The target is the biopolymer transporter ExbD from Burkholderiales, possibly a single domain of it. Its binding site spans a helix, the loop leading into it and several neighbouring strands. The binder is an antibody Fv.

Target sequence: MAQGVKVDLPQAKALNEDKPPIAVSFARDGKAYVGKTAVDATQLLPAIEREASGDRTRRVEIRGDKALAYGRVIEAMGEISAAGYGRIALVSEPPGGQ

Starting design: VH: EVQLVESGGGLVQPGRSLRLSCTTSGFTFSVKFISWFRQAPGKGLEWVGFILLKAVDSTAEYAAFVKGRFTISRDDSRSIAYLQMTSLKPEDTAVYYCSRLDLKKEPKEYWGQGTLVTVSS VL: DILMTQTPLSLSVTPGQPASISCKSSQSLLDSFGYTLLYWYLQKPGQSPQLLIYEDSNRASGVPERFSGSGSGTDFTLKIRRVEAEDVGVYYCMQADLSTHTFGQGTKVEIK

The two are predicted to dock like this:
């Protein structure tokens, strides 16, 4: 039997993951990482563009603690969005003691 | 030139609603987050909340004392942020400001001139 | 929520003399990226607030060099090396992350 569940619903987070998201993270050494590649601020967007291979519909995930990086995370979100990436998520670990 | 202008303030009775607007110009609104702050007459500054970019689903965060009563939204086509206030209380009486932080080329935070909301019978 | 405590709450200074304002947070403001999430604002009489110092020790654009910020984890200080008449107003520290922003109570600085 059928379960007649059909879904054309835009659950963008789950159903549009045919390619892994482009991961951006920030480390205590002051560097950002796109995947495994360490970059400074001037190379963040070029590195994302290389990973995307021209596909700006790719999802970008910014990985960091929610209690962190207010100014830097905000600036990164703006830069990535300005380059045409319309699907950005902030992915954080559970708060460890807050 | 970067500008933010708040509007929509005035005298309202407790329990009523009011929507404030933050009209912006001189920058690309769609890639910036917008913050709301307030200051009761003769008192200190308080954070009300902020709204992130459309690319981050326009996620908003709120101070605990307004959560559930206030809603921040944005209209990127008109470059306007809104503060919808409901269930207003006398302690919501304040000058309300919107602001935009910029930490890139010339680190600065741009503030509007404020709009006064008075909640009184 | 993070509590931000300023001292003193008011300060009267002779022009040309130094001033120092303390701000303490109830928990560390150092983030995992190595930034300190502490900001200083000045609100001059009749004006909107203005950002003086971001991320503990960085002066915002146009802020005179007589202003400096310093601190560690939970204890922060704003110093004005030689106070001028235009420095009158209320000074606020603020913590800010992606979930909350919390101001201190403010320090009113006056010239005597």
């Amino acid at each position: 039997m059928a379960q007649g569940v059909k879904v054309d619903l835009p659950q963008a987070k789950a159903l549009n993951e045919d390619k892994p998201p482009i991961a951006v993270s920030f480390a205590r050494d002051g560097k950002a990482y796109v995947g495994k590649t360490a970059v400074d601020a001037t190379q963040l967007l070029p590195a994302i563009e290389r990973e995307a291979s021209g596909d700006r519909t790719r999802r970008v995930e910014i990985r960091g603690d929610k209690a962190l990086a207010y100014g830097r995370v905000i600036e990164a979100m703006g830069e990535i969005s300005a380059a045409g990436y319309g699907r950005i998520a902030l992915v954080s670990e559970p708060p460890g003691g807050q | 030139e970067v500008q933010l202008v708040e509007s929509g303030g005035g005298l309202v009775q407790p329990g009523r609603s009011l929507r404030l607007s933050c009209t912006t110009s001189g920058f690309t609104f769609s890639v910036k987050f917008i913050s709301w702050f307030r200051q009761a007459p003769g008192k200190g500054l308080e954070w009300v909340g902020f709204i992130l970019l459309k690319a981050v689903d326009s996620t908003a965060e709120y101070a605990a004392f307004v959560k559930g009563r206030f809603t921040i939204s944005r209209d990127d086509s008109r470059s306007i942020a809104y503060l919808q206030m409901t269930s207003l209380k006398p302690e919501d009486t304040a000058v309300y400001y919107c602001s935009r932080l910029d930490l890139k080329k010339e680190p600065k935070e741009y503030w509007g001139q404020g709009t006064l909301v008075t909640v009184s019978s | 929520d993070i509590l931000m405590t300023q001292t003193p709450l008011s300060l009267s200074v002779t022009p040309g003399q130094p001033a120092s304002i303390s701000c303490k947070s109830s928990q560390s403001l150092l983030d995992s990226f190595g930034y300190t999430l502490l900001y200083w604002y000045l609100q001059k009489p009749g004006q909107s607030p203005q950002l003086l110092i971001y991320e503990d020790s960085n002066r915002a654009s146009g802020v005179p060099e007589r202003f400096s910020g310093s601190g560690s984890g939970t204890d922060f200080t704003l110093k004005i090396r030689r106070v001028e008449a235009e420095d009158v107003g209320v000074y606020y520290c603020m913590q800010a992350d992606l979930s909350t922003h919390t101001f201190g109570q403010g320090t009113k600085v006056e010239i005597k």

Numbering is sequential along each chain. Antibody residues are marked VH or VL, and unmarked residues belong to the target. Plausible as they may seem, all structures and binding effects here are predictions, not measurements.

In the starting model, the helix presents Tyr70, Ile74 and Met77 to largely hydrophobic antibody side chains. VL CDR3 lies along the loop from Lys66 to Ala69, VL CDR1 reaches Phe26, and VH CDR2 meets the strand at Ile88. Each candidate is compared with the baseline, the best design so far.

## Candidate 1: VH CDR2

VH p.Leu53Phe leaves predicted affinity about the same. The leucine touches Met77, and the larger ring extends to Gly78 and Ser81. Elsewhere, some contacts form while the VH Leu103 backbone loses its hydrogen bond to Glu75, so gains and losses may cancel. The starting design remains the baseline.

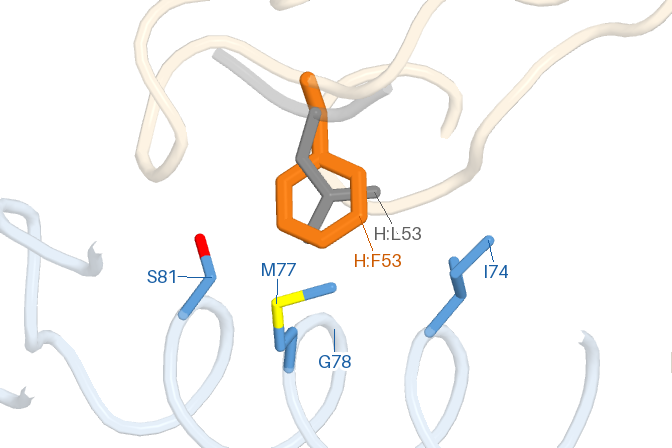
VH p.Leu53Phe near Met77, Gly78 and Ser81, with the old side chain gray, the new one orange and target residues blue. Dashes in these pictures mark polar contacts in a single prediction; some don't hold up in repeat predictions, and the text doesn't count them.

## Candidate 2: VL CDR1 and CDR3

VL p.Leu37Ala/p.Asp97Thr is predicted to boost binding and becomes the baseline. VL Ala37 keeps the leucine's contact with Ala69 but gives up Leu68. VL Thr97 still touches Ala67 and adds a hydrogen bond to the Lys66 backbone. A shorter side chain and a neutral hydroxyl may let the loops settle better, although neither change is tested alone.

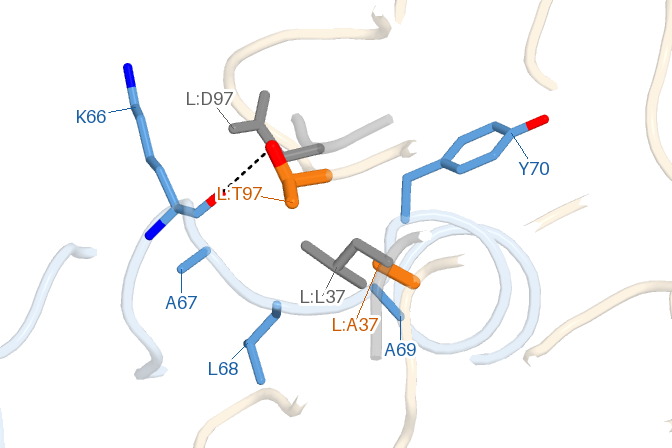
VL p.Leu37Ala/p.Asp97Thr beside the stretch from Lys66 to Tyr70.

## Candidate 3: VL CDR1 and CDR3

VL p.Ser32Asn/p.Ala96Leu scores below the baseline and is dropped. VL Ser32 shares a backbone hydrogen bond with Arg28, which the asparagine only grazes. VL Leu96 retains the alanine's backbone bond to Tyr70 and adds nonpolar contact. Either the lost bond or the extra bulk could be responsible.

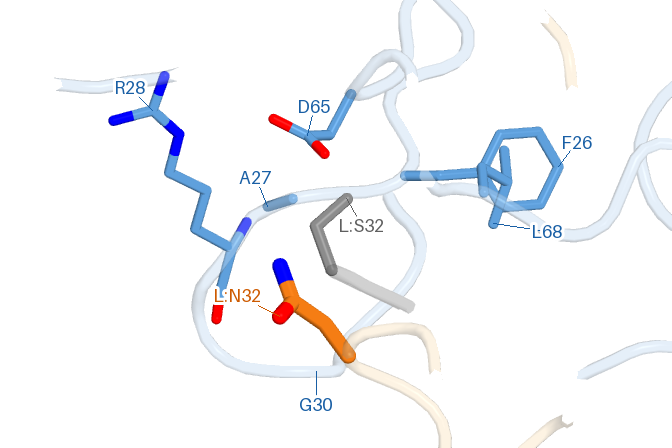
VL p.Ser32Asn near Phe26, Ala27 and Arg28.

## Candidate 4: VL CDR1

VL p.Tyr39Phe is predicted to be tolerated, with no clear gain. Removing the hydroxyl removes a hydrogen bond to the Gly71 backbone and leaves no stable target contact. That bond apparently contributes little, and the baseline keeps its tyrosine.

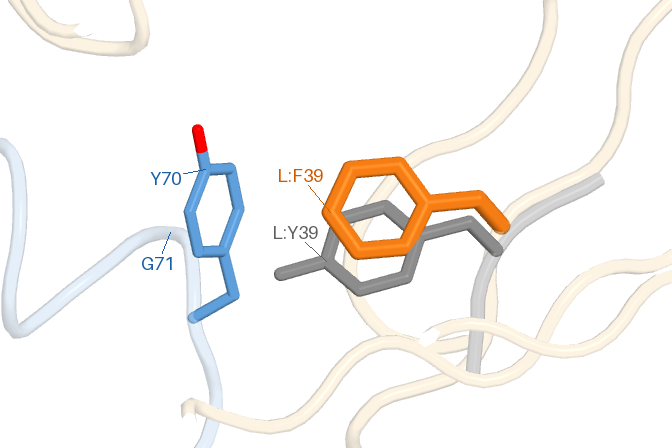
VL p.Tyr39Phe near Tyr70 and Gly71.

## Candidate 5: VL CDR1

With VL p.Phe33Asp, predicted affinity decreases, and the change is discarded. The phenylalanine covers Phe26, Gly30, Lys31 and Ala32, whereas the aspartate merely brushes Gly30 and Arg72. A short, charged side chain probably cannot replace the ring's nonpolar surface, even with an arginine nearby.

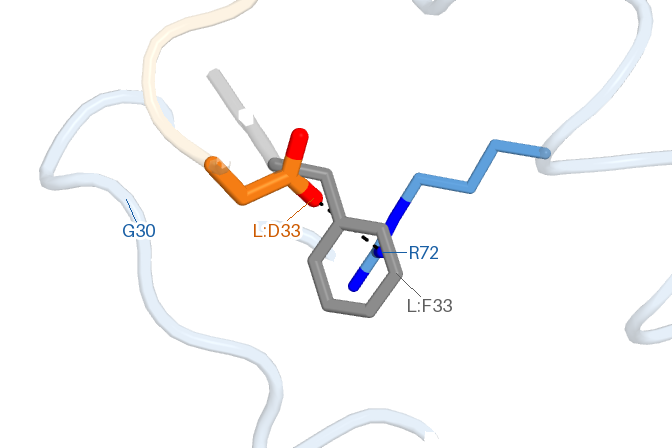
VL p.Phe33Asp near Gly30 and Arg72, with the old binder laid onto the new pose.

## Candidate 6: VL CDR3

VL p.Leu98Gly is predicted to diminish binding, so the leucine stays. It nestles among Lys66, Tyr70, Val73 and Leu90 while its backbone hydrogen-bonds to Lys66 and Leu68. Glycine loses all of this, and the salt bridge from VH Glu61 to Lys66 also disappears. The side chain likely both fills a hydrophobic recess and steadies the loop.

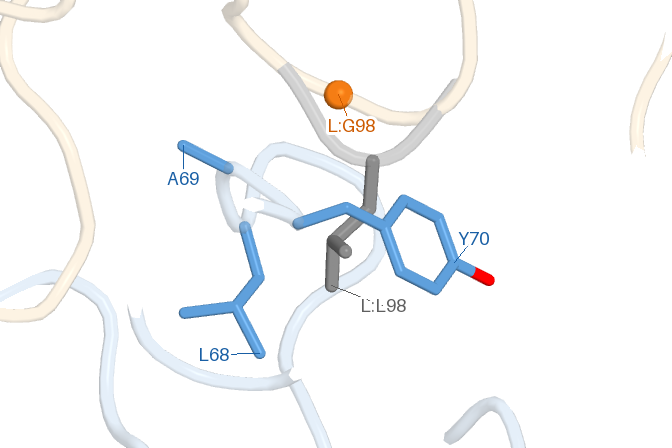
VL p.Leu98Gly near Leu68, Ala69 and Tyr70, with the old binder laid onto the new pose.

## Candidate 7: VL CDR3

VL p.Ala96Leu alone gives a poorer predicted binder and is not kept. As in candidate 3, it preserves the backbone bond to Tyr70 and adds side-chain contact. However, VH contacts with Lys66, Ile74 and Met77 are lost, suggesting that bulk here displaces other parts of the interface.

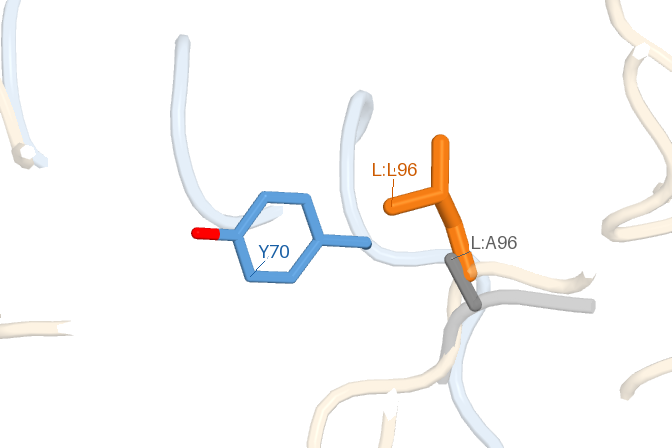
VL p.Ala96Leu beside Tyr70.

## Candidate 8: Both chains

VH p.Ile34Met/p.Ala55Ser with VL p.Phe33Asp/p.Thr97Ser scores far below the baseline and is rejected. Beforehand, VH Ala55 meets Gly86 and Ile88, VL Phe33 covers the Phe26 patch, VL Thr97 bonds to Lys66, and VH Ile34 has no stable contact. The new complex cannot be modelled reliably. The aspartate, unfavourable in candidate 5, probably contributes, but contacts cannot explain the size of the fall.

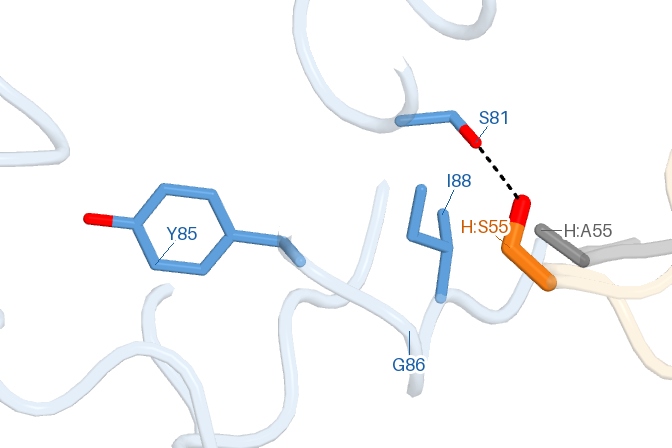
VH p.Ala55Ser near Tyr85, Gly86 and Ile88.

## Candidate 9: Both chains

VH p.Phe33Leu with VL p.Phe33Met/p.Ser99Gln/p.Thr100Ser is predicted to be advantageous, and the whole set enters the baseline. VH Leu33 keeps Ile74 and trades Met77 for Tyr70. VL Met33 keeps Phe26 and shifts toward Leu68 and Arg72, so a flexible nonpolar chain appears acceptable where aspartate is not. VL Gln99 preserves the backbone bond to Lys66, while VL position 100 still has no stable target contact. No single change can be credited.

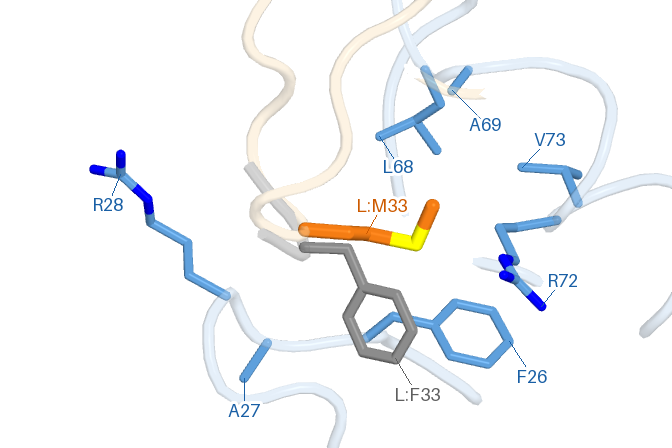
VL p.Phe33Met among Phe26, Leu68 and Arg72.

## Candidate 10: Both chains

Predicted affinity decreases with VH p.Val31Pro/p.Leu103Thr/p.Glu109Pro and VL p.Tyr35Met, and the baseline stands. VH Pro31 keeps Gly78 but loses Ser81 and Ala82. VH Thr103 loses the backbone bond to Glu75, and VH Pro109 lacks the glutamate's hydrogen bond to Tyr70. VL Met35 gives up the tyrosine's contact with Arg72, whose salt bridge to VL Glu55 also breaks. Together these changes seem to loosen the hold on the helix.

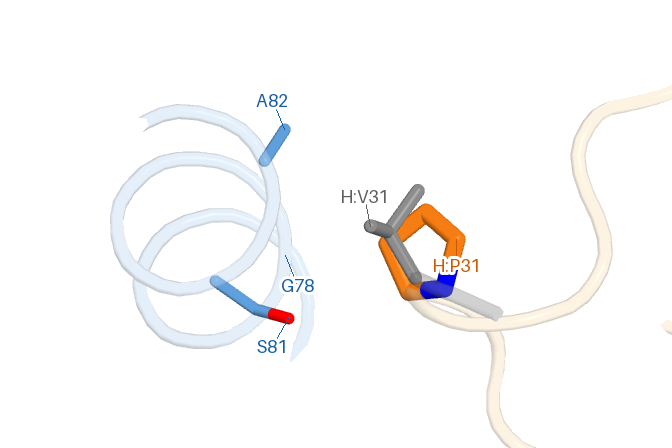
VH p.Val31Pro near Gly78, Ser81 and Ala82.

## Candidate 11: VL CDR1

VL p.Tyr35Phe scores level with the baseline and is not adopted. Either ring rests against Arg72, which suggests that the hydroxyl is dispensable.

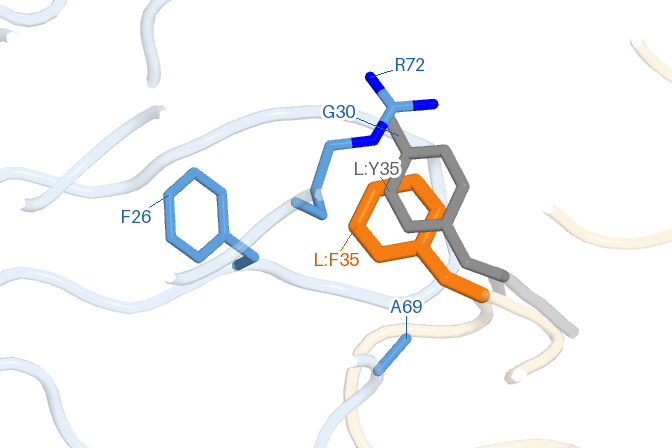
VL p.Tyr35Phe near Ala69 and Arg72.

## Candidate 12: Both chains

VH p.Ala55Phe/p.Leu101Val/p.Asp102Tyr with VL p.His101Met is predicted to be damaging and is set aside. VH Phe55 reaches Met77 and Ala89 but loses the backbone bond to Ile88, and neighbouring VH Val56 loses its hold on Met77 and Ile88. VH Val101 no longer reaches Ile74. VH Tyr102 removes a negative charge near Glu75 and touches Tyr70 and Gly71, while VL Met101 maintains contact with Tyr70. Disruption at the strand may outweigh any benefit, though the changes are not separated.

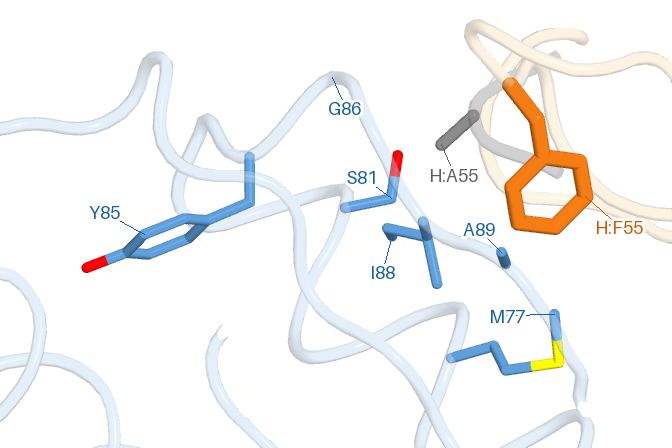
VH p.Ala55Phe near Met77, Ile88 and Ala89.

## Candidate 13: VL CDR3

VL p.His101Leu yields a better predicted binder, which becomes the baseline. Both side chains touch Tyr70, but the histidine has lacked its original hydrogen bond there since candidate 2. Leucine may suit the ring better than a polar group without that partner. VH Phe50 now also meets Tyr70 and VL Ser32 bonds to the Ala27 backbone, although VH Val31 loses Ser81 and Ala82.

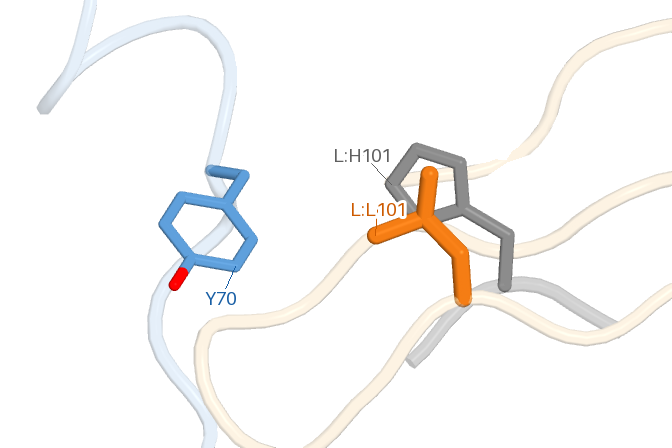
VL p.His101Leu beside Tyr70.

## Candidate 14: VH CDR2

On this baseline, VH p.Leu53Phe is predicted to diminish binding and is not retained. The leucine now scarcely reaches Met77, whereas the ring contacts both Met77 and Gly78. The contacts do not explain the decline. Since the same change is neutral in candidate 1, its effect seems to depend on the surrounding sequence.

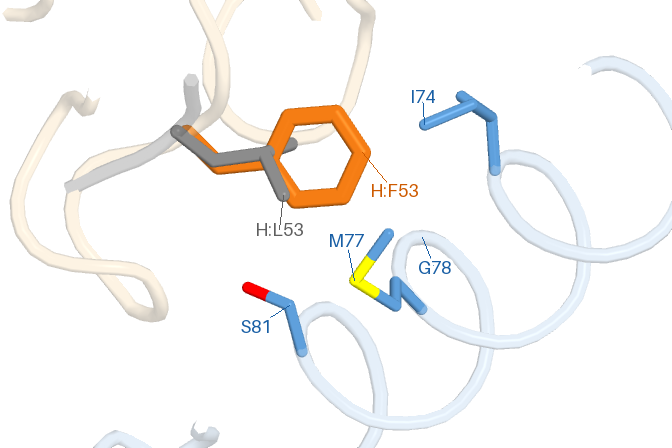
VH p.Leu53Phe near Ile74, Met77 and Gly78.

## Candidate 15: Both chains

VH p.Leu103Glu/p.Lys104Ala with VL p.Ser32Asp/p.Leu98Ile scores below the baseline, which stays in place. VH Glu103 loses the leucine's contact with Ile74, and VH Ala104 touches Arg72 instead of Glu75. VL Asp32 gains a salt bridge to Arg28, but loses the bond to Ala27 and lies near the like-charged Asp65. VL Ile98 keeps Val73 and Leu90 but loses Tyr70 and the backbone bond to Lys66. The new salt bridge apparently cannot offset these combined costs.

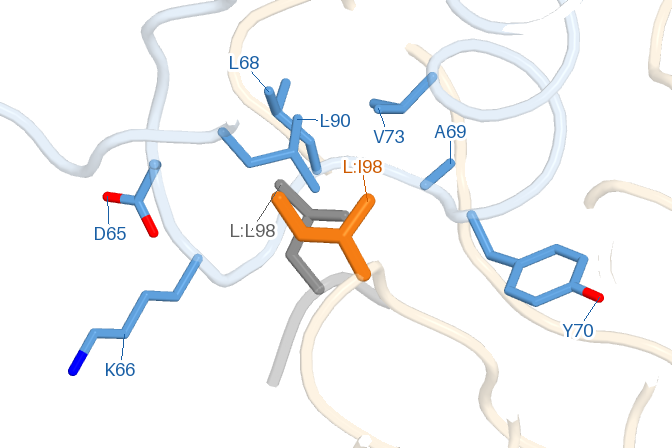
VL p.Leu98Ile among Lys66, Leu68, Tyr70, Val73 and Leu90.

## Candidate 16: VH CDR1 and CDR2

With VH p.Lys32Tyr/p.Leu53Phe, predicted affinity increases, and both changes join the baseline. VH Phe53 makes firmer contact with Met77 than the leucine does, while neither residue at VH position 32 stably touches the target. Yet the tyrosine is the only difference from candidate 14. It may act indirectly, perhaps by shaping the loops, but whether it helps without the phenylalanine is untested.

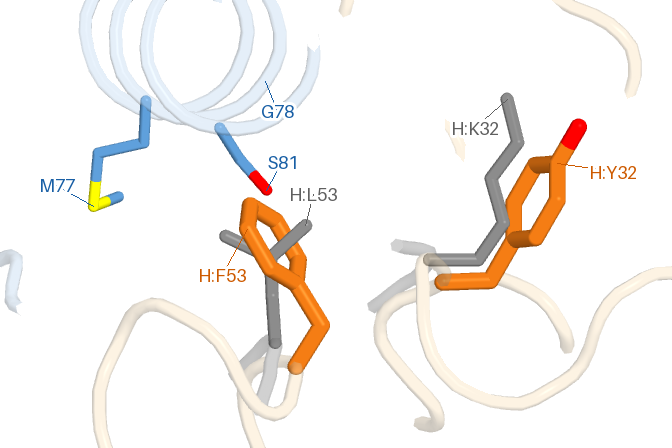
VH p.Lys32Tyr/p.Leu53Phe with Met77, Gly78 and Ser81.

## Candidate 17: VL CDR1

VL p.Tyr35Glu makes little difference to predicted binding, so the tyrosine remains. Glutamate keeps the contact with Arg72 and adds a salt bridge. The cost of stripping water from the charges may cancel their attraction, leaving it no better than a ring.

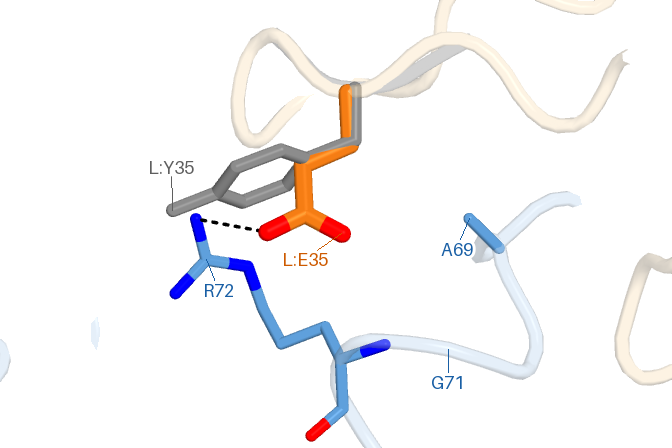
VL p.Tyr35Glu beside Ala69, Gly71 and Arg72.

## Candidate 18: VH CDR2 and VL CDR1

VH p.Phe50Tyr with VL p.Asp31Glu is a far poorer predicted binder and is discarded. VH Tyr50 still meets Tyr70, and VL Glu31 keeps the aspartate's contact with Leu68 and its bond to the Ala69 backbone. The contacts do not account for so large a drop. An added hydroxyl or a longer acidic chain might fit badly, but neither is tested alone.

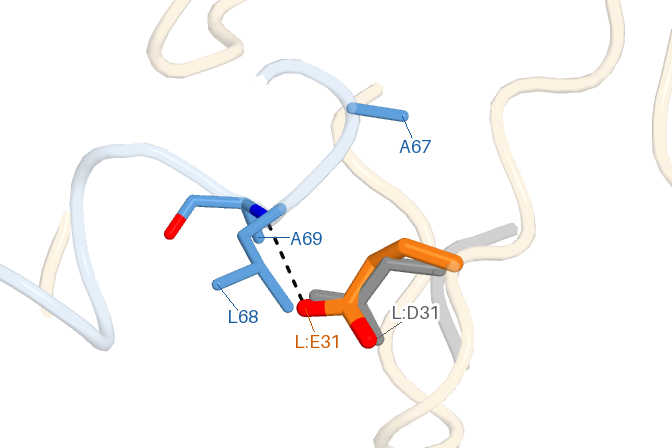
VL p.Asp31Glu near Ala67, Leu68 and Ala69.

## The resulting design

Candidate 16 is the best overall, scoring far above the starting design with a confidently modelled interface. It carries VH p.Lys32Tyr/p.Phe33Leu/p.Leu53Phe and VL p.Phe33Met/p.Leu37Ala/p.Asp97Thr/p.Ser99Gln/p.Thr100Ser/p.His101Leu.

Final sequence: VH: EVQLVESGGGLVQPGRSLRLSCTTSGFTFSVYLISWFRQAPGKGLEWVGFILFKAVDSTAEYAAFVKGRFTISRDDSRSIAYLQMTSLKPEDTAVYYCSRLDLKKEPKEYWGQGTLVTVSS VL: DILMTQTPLSLSVTPGQPASISCKSSQSLLDSMGYTALYWYLQKPGQSPQLLIYEDSNRASGVPERFSGSGSGTDFTLKIRRVEAEDVGVYYCMQATLQSLTFGQGTKVEIK

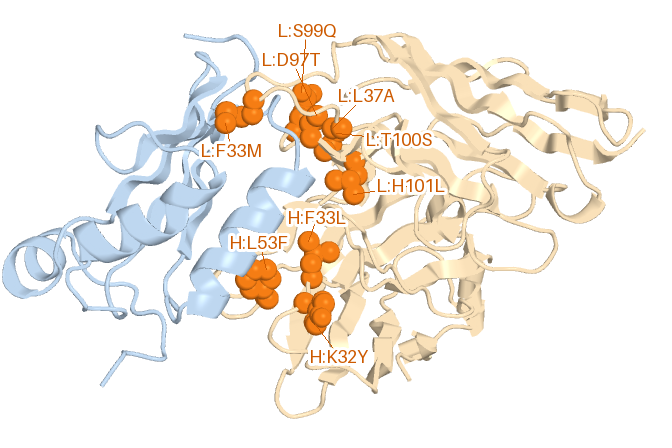
The final complex, with the target pale blue, the binder pale orange and side chains that differ from the start as orange spheres.

## What the predictions favor

The predictions favor a nonpolar surface against the helix, supported by backbone hydrogen bonds on either side. VL Leu98 is central, reaching Tyr70, Val73 and Leu90 while bonding to Lys66 and Leu68. Leucine is preferred to histidine at VL position 101 beside Tyr70, and VL position 96 is best kept small. The Phe26 patch suits phenylalanine or methionine at VL position 33.

In the final model, VH Leu33, Phe50, Leu52, Phe53 and Val56 cover Tyr70, Ile74 and Met77, while VH Ala55 bonds to the Ile88 backbone. VH Phe53 is favored only alongside VH Tyr32. There is more freedom at VL position 35, where tyrosine, phenylalanine and glutamate are all tolerated against Arg72.

The predictions argue against aspartate at VL position 33, glycine at VL position 98, leucine at VL position 96, and the pairing of VH Tyr50 with VL Glu31. An added contact or salt bridge does not by itself ensure better predicted binding.